An arginine on a loop near the amino terminus stood out in the site chosen on diphosphoinositol-polyphosphate diphosphatase from Scleractinia, the stony corals. Around it lay a strongly charged surface of further arginines, lysines and glutamates, with a few small nonpolar patches. All structures and binding effects described here were computed, and none was measured.

The target sequence, possibly a single domain of the enzyme, was: MIKNRLNSVRTKDKDGYTRRAGCICFKSEQEEEVLLVSSCRHPGRWVVPSGGVEPGEDSKEAAIREVVEEAGVRGTLGRFVGEFQNDVNQTRTAVYVLIVTEMLDKWEEDRTRSWFPIETAKEMLNAKPYQQQYLTKACKDR

The starting design, a helical minibinder of 90 residues, was: SLKEEAKEIAKKMAKLTFPKLFDAIDKLGILLAKMKASEKKFKKMKRIRDEFDEDVGPGGENSPEAKEAKKDVAEDLAELFLEVLEELAQ

Here is the predicted structure of the unmutated complex.
Amino acid sequence: MIKNRLNSVRTKDKDGYTRRAGCICFKSEQEEEVLLVSSCRHPGRWVVPSGGVEPGEDSKEAAIREVVEEAGVRGTLGRFVGEFQNDVNQTRTAVYVLIVTEMLDKWEEDRTRSWFPIETAKEMLNAKPYQQQYLTKACKDR
Amino acid sequence: SLKEEAKEIAKKMAKLTFPKLFDAIDKLGILLAKMKASEKKFKKMKRIRDEFDEDVGPGGENSPEAKEAKKDVAEDLAELFLEVLEELAQ
């Protein structure tokens, strides 16, 4: 199905929750460093790259697209971390591991990106408990 | 002026409950598509929505963090709508 970028209506689940997707991007298969990107509104804050699933794509496609757009990285999509529900903003985020294999020099969003050891990344996400859960869950099996 | 009107709209949006604000955000996206806004403006809308989703935490809508996030997104959306109107007027 051809995606219409001029129609930015987000897809929703049957209960009205907005479908989102994102990645825990690791530097290597050792999964010891994770990529975070700066918040556009608050550049001193770090976030996990994620966003809304668009019409015509599934969660995996959206997760891959979001990391390219927000962080300028490509890689090998790994395991499904989980589906995380935020009842305050009525979102449901599908999260995957991605092992980064390519860092682009230029990408769509003008954000800073940086690698962090896992425990430091958890600290960077202290104000983002839902996103901290993504990382905690991703690390559970290591 | 249009800037003053945009500020008044932002103040009204910041007073909405989260369900109504989320609905307004979704409806604005549909409206931008119908108005044939440029791809740049759609991408800005997408970024504004994604940032708001990232800023809304578990503390509930009356927390200081939630009130700040509502004000921020309302201001961003009002400014975006003004930019789209200016773009289409040319």

Each variant carried one or two swaps in the binder and was compared with the parent, meaning the best design at that point.

The first variant combined E39Y and E54L in helix 3. Binder E39 had only grazed target L6, whereas binder E54 had formed a salt bridge with target R20 and hydrogen bonds to S50 and, through its own backbone, K128. On assessment, the variant was predicted to fall far short of the parent. It could not be placed reliably on the target. Leucine may have suited those polar surroundings poorly, although the tyrosine could also have contributed.

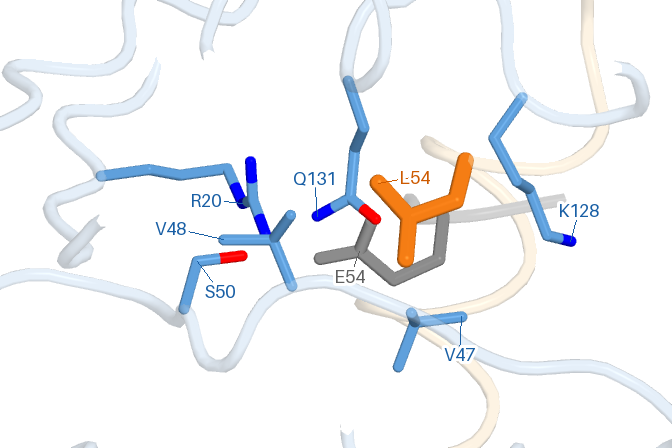
E54L is shown near target R20, S50 and K128, with the old side chain in gray, the new one in orange and target residues in blue. Only one of the repeated predictions is pictured each time, with dashes for its possible hydrogen bonds; the discussion ignores those that don't recur across predictions.

I30V shortened a helix 2 side chain that had rested on target V9, and E39H replaced the glutamate at the edge of target L6. Predicted binding was about on par with the parent, which was retained. Neither new residue held a steady contact, and the salt bridge from binder D26 to target K12 disappeared, suggesting that these interactions contributed little.

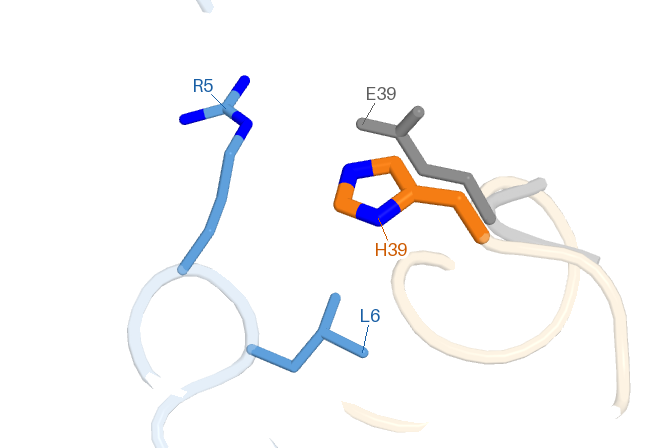
E39H is shown near target R5 and L6, with the old binder laid onto the new pose.

K43R and D53N both lay in helix 3. Binder K43 had paired with target E108, while D53 had formed salt bridges with target R10 and R20 and a backbone hydrogen bond to N89. It seemed that the pair left predicted affinity lower. No dependable bound arrangement emerged. Since arginine kept the charge at position 43, neutralizing the aspartate beside the target arginines was the likelier cause.

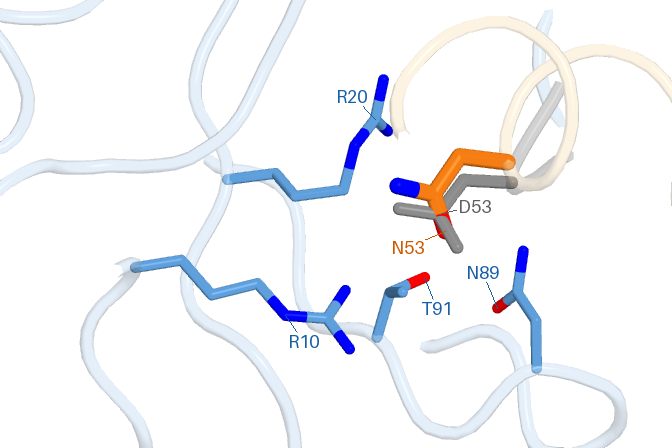
D53N is shown with target R10, R20, N89 and T91.

F18L altered a helix 2 contact with target V88. It came with E51Y in helix 3, where the glutamate had hydrogen-bonded to target S39 and the backbone of C40 and R41, and paired with R111. The computed consequence was roughly preserved binding, and neither swap was kept. Leucine still reached V88, while tyrosine lay against target C40 and hydrogen-bonded to E108. New contacts elsewhere, including a salt bridge from binder R47 to target E108, may have offset those lost.

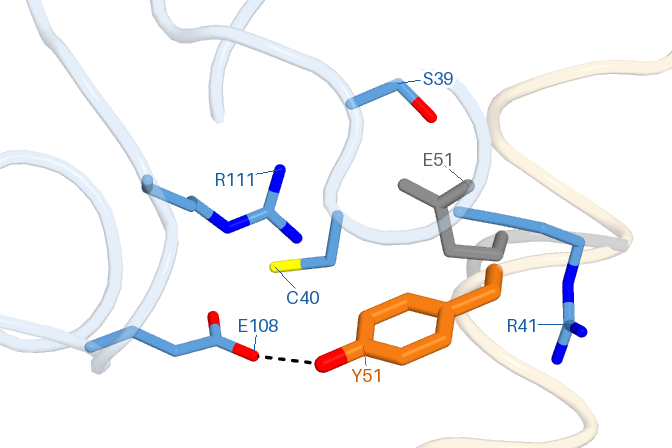
E51Y is shown with target S39, C40, R41, E108 and R111.

E51Y was then paired with D50L, replacing both that glutamate and its neighbor, an aspartate that had sat close to the like charges of target E66 and E70. Modelled binding worsened greatly, and the binder's position became uncertain. Because E51Y had been tolerated alongside F18L, suspicion fell on D50L or the combination. A hydrocarbon side chain among charged groups may have cost more than the relief of repulsion returned.

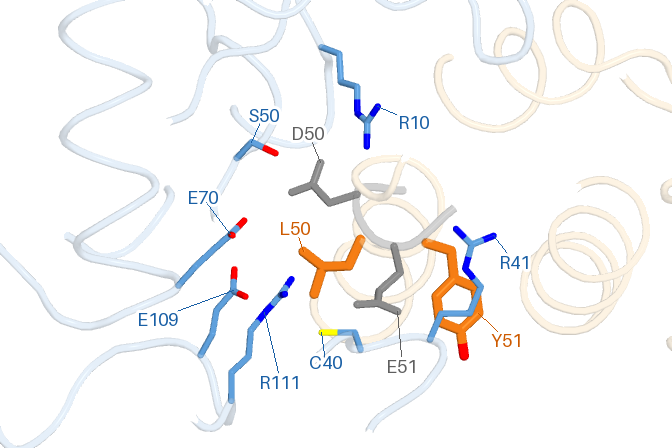
D50L and E51Y are shown with target R10, C40, R41, E70 and R111.

F22N replaced a helix 2 phenylalanine that had leaned on target N89. After this swap, the binder was predicted to bind far more tightly, and it became the parent. The asparagine hydrogen-bonded to target R10, the arginine of the amino-terminal loop, through both side chain and backbone. The gain belonged to this swap alone, probably because an amide offered the arginine a hydrogen-bond acceptor that the aromatic ring lacked.

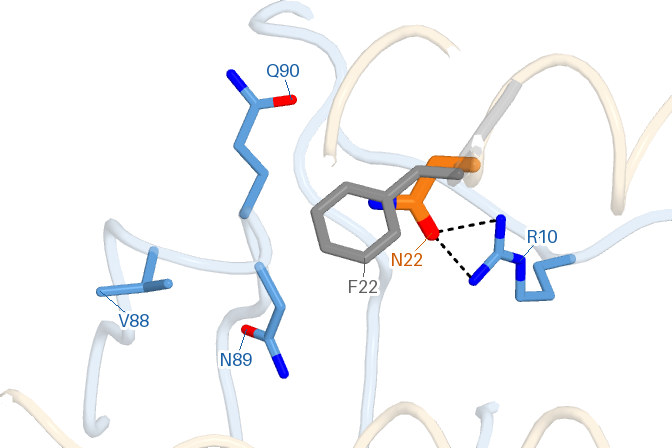
F22N is shown with target R10, V88, N89 and Q90.

D53Y and D72W exchanged aspartates for aromatic residues. Binder D53 had paired with target R10, and D72, in helix 4, had formed a salt bridge with target R41 and a hydrogen bond to H42. When assessed, the variant greatly underperformed the parent in predicted binding. Tyrosine lay against target R10, R20, N89 and T91, and tryptophan against R41, but the salt bridges and the bond to H42 were gone. Packing apparently could not replace charge pairing, though the loss could not be divided between the swaps.

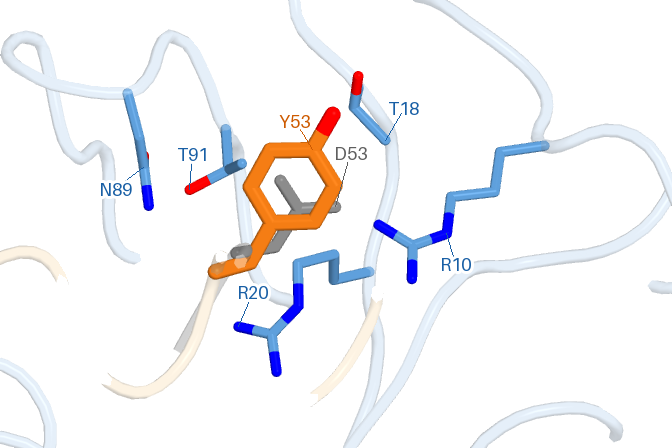
D53Y is shown with target R10, R20, N89 and T91.

F42R and D55S came together in helix 3, where F42 had scarcely reached target N4 and D55 had formed a salt bridge with target K128. The prediction was for a tighter binder, and both swaps were carried forward. R42 lay along target N4, R5 and S8, hydrogen-bonding to N7 and the backbone of N4, while S55 only brushed K128. Binder I25, G29 and M45 also gained contacts with target R10 or S8. A closer fit along this loop plausibly outweighed the lost salt bridge, but neither swap was tested alone.

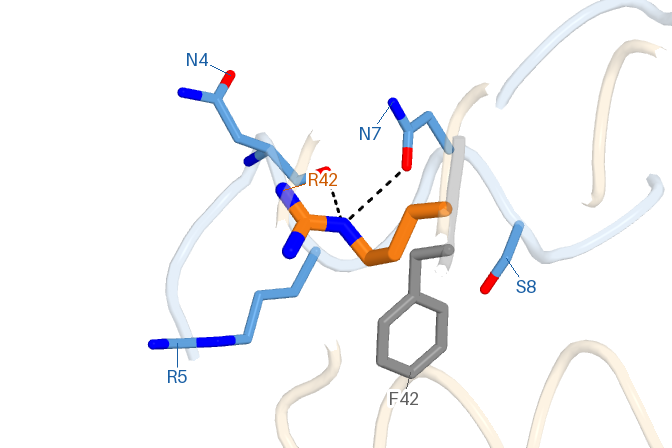
F42R is shown with target N4, R5, N7 and S8.

G29N added a side chain in helix 2 where the glycine backbone had hydrogen-bonded to target S8. The swap appeared to lower the expected affinity. Asparagine made only glancing contact with target S8 and V9, the backbone bond vanished, and binder I25 and R42 lost contacts with the same loop. Glycine had probably allowed a close approach that the larger residue obstructed.

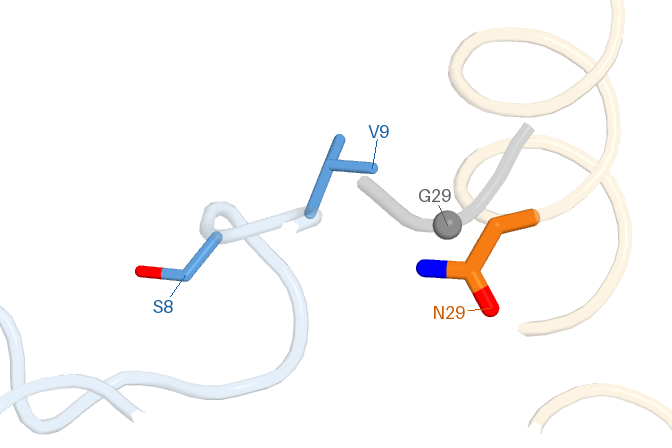
G29N is shown with target S8 and V9.

L32I changed a helix 2 residue lying against target S8, and D72P replaced the helix 4 partner of target R41 and H42. The consequence was greatly weakened binding in the model. Isoleucine kept the S8 contact, whereas proline touched R41 without the salt bridge or the bond to H42. Proline was the more plausible cause, since it removed the charge and tends to disrupt helices, although its effect was not isolated.

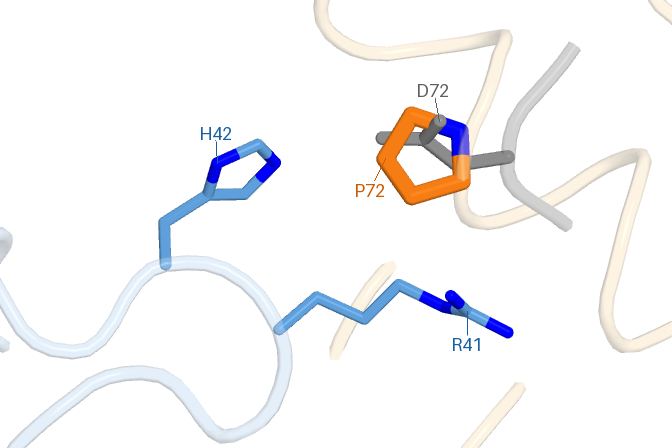
D72P is shown with target R41 and H42.

D50N neutralized the aspartate near target E66 and E70, which in this parent also touched target G51 and hydrogen-bonded to the backbone of G52. Predicted binding held, and the parent stayed unchanged. The asparagine hydrogen-bonded to target E70 and the backbone of S50. Taken with the leucine variant, this suggested that a small polar group mattered more here than negative charge.

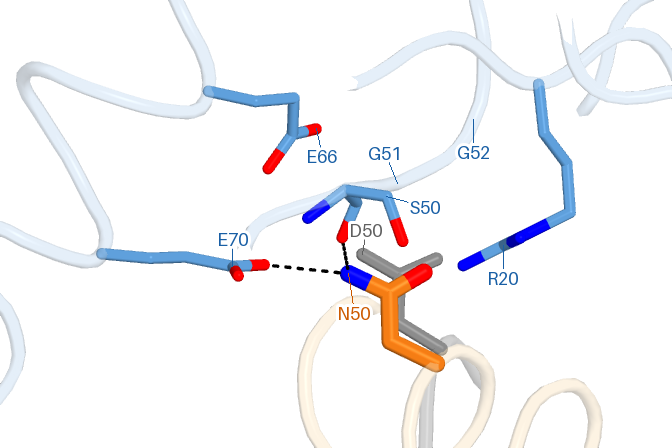
D50N is shown with target S50, G51, G52, E66 and E70.

R49E reversed a helix 3 charge that had lain against the similarly charged target R10, while D53I removed the aspartate paired with that arginine. After these swaps, the binder was expected to bind much more loosely. E49 formed a salt bridge with R10 and I53 rested on target R20, but binder N22 lost its hydrogen bonds to target R10 and N89. An acid at position 49 apparently could not stand in for one at 53, perhaps because D53 held the arginine where N22 could reach it.

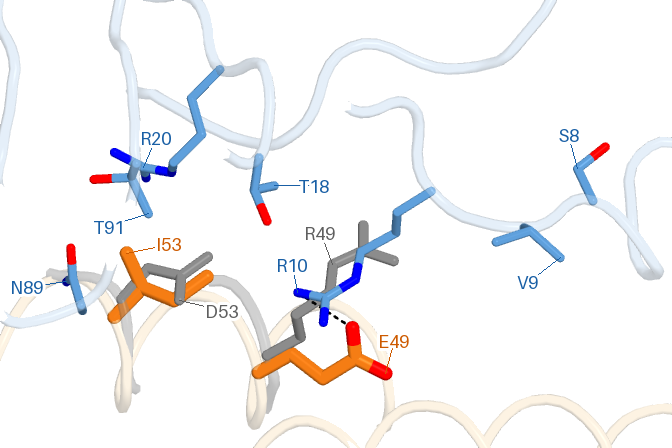
D53I and R49E are shown with target R10, R20, N89 and T91.

R49I replaced the same arginine beside target R10, this time with E54G. Binder E54 had paired with target R20 and made a backbone hydrogen bond to K128, but had also sat near the acidic target E70. The computed outcome was tighter binding, and this variant became the parent. Isoleucine kept the packing against R10, glycine made little contact, and binder K46 and R47 gained polar interactions with target G52 and E108, respectively. Relief of like-charge repulsion at either position could have explained the gain. The contrast with E54L suggested that position 54 tolerated losing its side chain better than gaining a bulky nonpolar one, although the accompanying swaps differed.

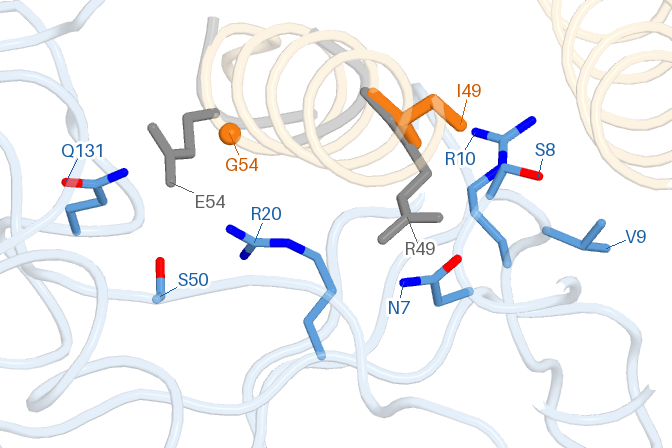
E54G and R49I are shown with target R10, R20, S50 and Q131.

V56D placed a charge in the loop after helix 3, where valine had nestled against target V88 and N89 and made a backbone hydrogen bond to N86. This seemed to leave predicted affinity about where it was, and the swap was not kept. Aspartate retained the N86 bond but lay against target K128, P129 and Y130, hydrogen-bonding to the backbone of Y130 and Q131. One set of contacts had apparently been traded for another of similar worth.

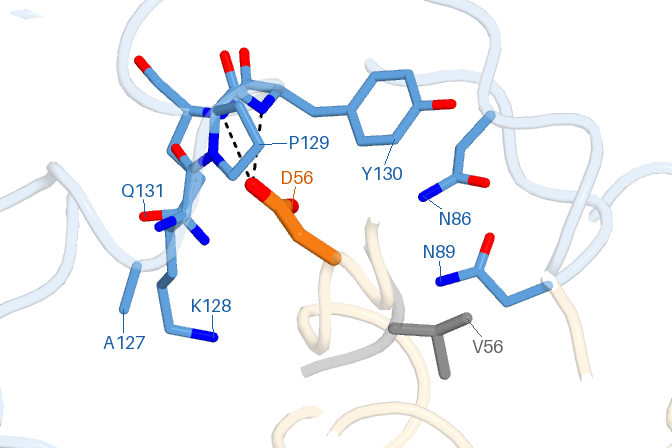
V56D is shown with target N86, N89, K128, P129, Y130 and Q131.

V56T changed that same valine beside target V88 and N89, together with R42Y at a position then resting on target R5. Modelled binding deteriorated sharply. Tyrosine contacted target I2 and R5, but threonine gave up the valine's contacts and only skimmed target P129 and Y130. Binder G29, K46 and P58 also lost interactions. Unlike aspartate, threonine seemed to find no compensating bonds, though the tyrosine may equally have disturbed the fit.

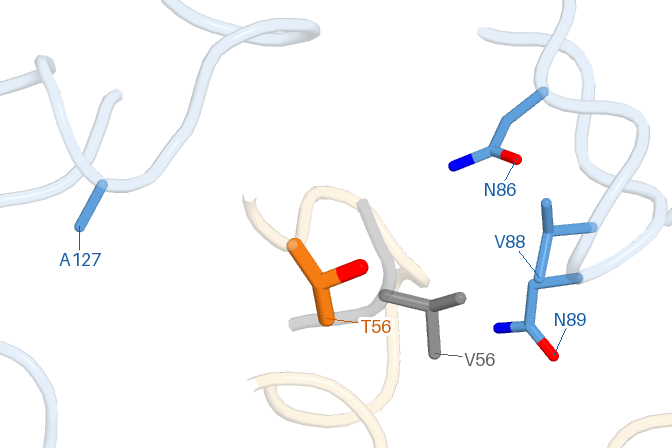
V56T is shown with target N86, V88, N89 and A127.

F18Y added a hydroxyl to the ring lying on target V88 and N89, and M45N shortened a helix 3 residue that had covered target S8. Once assessed, the variant stood far below the parent in predicted binding. Tyrosine kept the ring's contacts, but asparagine hardly reached S8, and binder K46 and R47 lost their links to target G52 and E108. Loss of the methionine packing may have been responsible, although a cost from partly burying the hydroxyl could not be excluded.

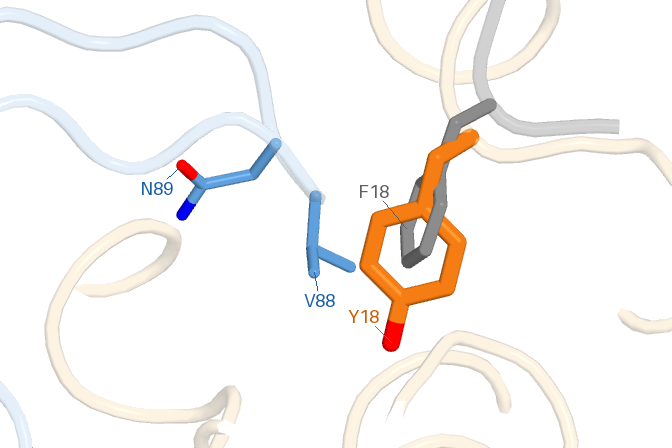
F18Y is shown with target V88 and N89.

I30A trimmed the side chain on target V9, while E39Q neutralized a residue with no persistent target contact. The binder was predicted to be roughly level with the parent, which was retained. Neither new residue engaged the target steadily. As with I30V and E39H, both positions appeared to be peripheral.

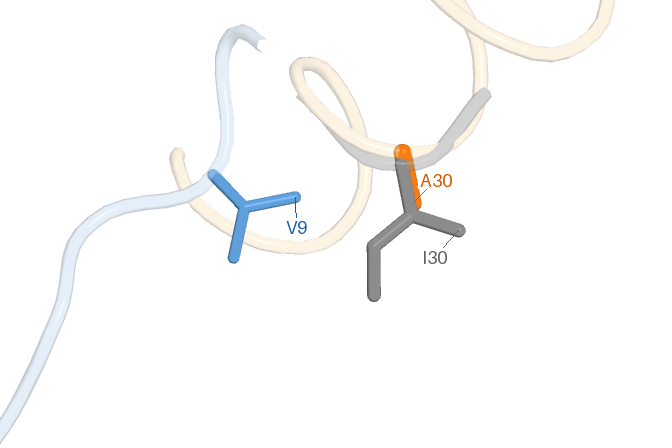
I30A is shown with target V9.

The best design overall carried F22N, F42R, R49I, E54G and D55S, and was predicted to bind far better than the start, with a confidently modelled interface. Its sequence was: SLKEEAKEIAKKMAKLTFPKLNDAIDKLGILLAKMKASEKKRKKMKRIIDEFDGSVGPGGENSPEAKEAKKDVAEDLAELFLEVLEELAQ

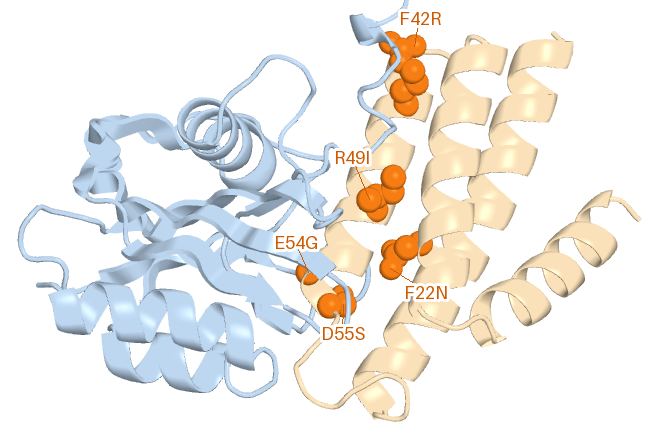
The final complex is shown with the target in pale blue, the binder in pale orange and the side chains that differ from the start as orange spheres.

Taken together, the predictions favored a binder that surrounded target R10 with compatible groups: asparagine at position 22, aspartates at 26 and 53, and nonpolar packing from 25 and 49. The asparagine had the clearest support, and every variant lacking D53 fared worse, though always with a second swap present. Along the same target loop, the favored binder had glycine at 29, arginine at 42 and methionine at 45. Elsewhere it offered an aspartate at 72 to target R41 and H42, a small polar residue at 50, and small uncharged residues at 54 and 55, the last two supported only in paired swaps. Binder F18 and V56 covered target V88 and N89, although leucine at 18 and aspartate at 56 were tolerated, as were tyrosine at 51 and modest changes at 30 and 39.

The predictions argued against enlarging binder G29 and, less directly, against leucine at 50 or 54, against giving up the acids at 53 and 72, and against the pairs R42Y with V56T and F18Y with M45N. They did not reward every salt bridge, since those from binder positions 54 and 55 were shed in improved variants. What they favored was a close fit to the target's amino-terminal loop, with well-placed polar partners for target R10 and R41.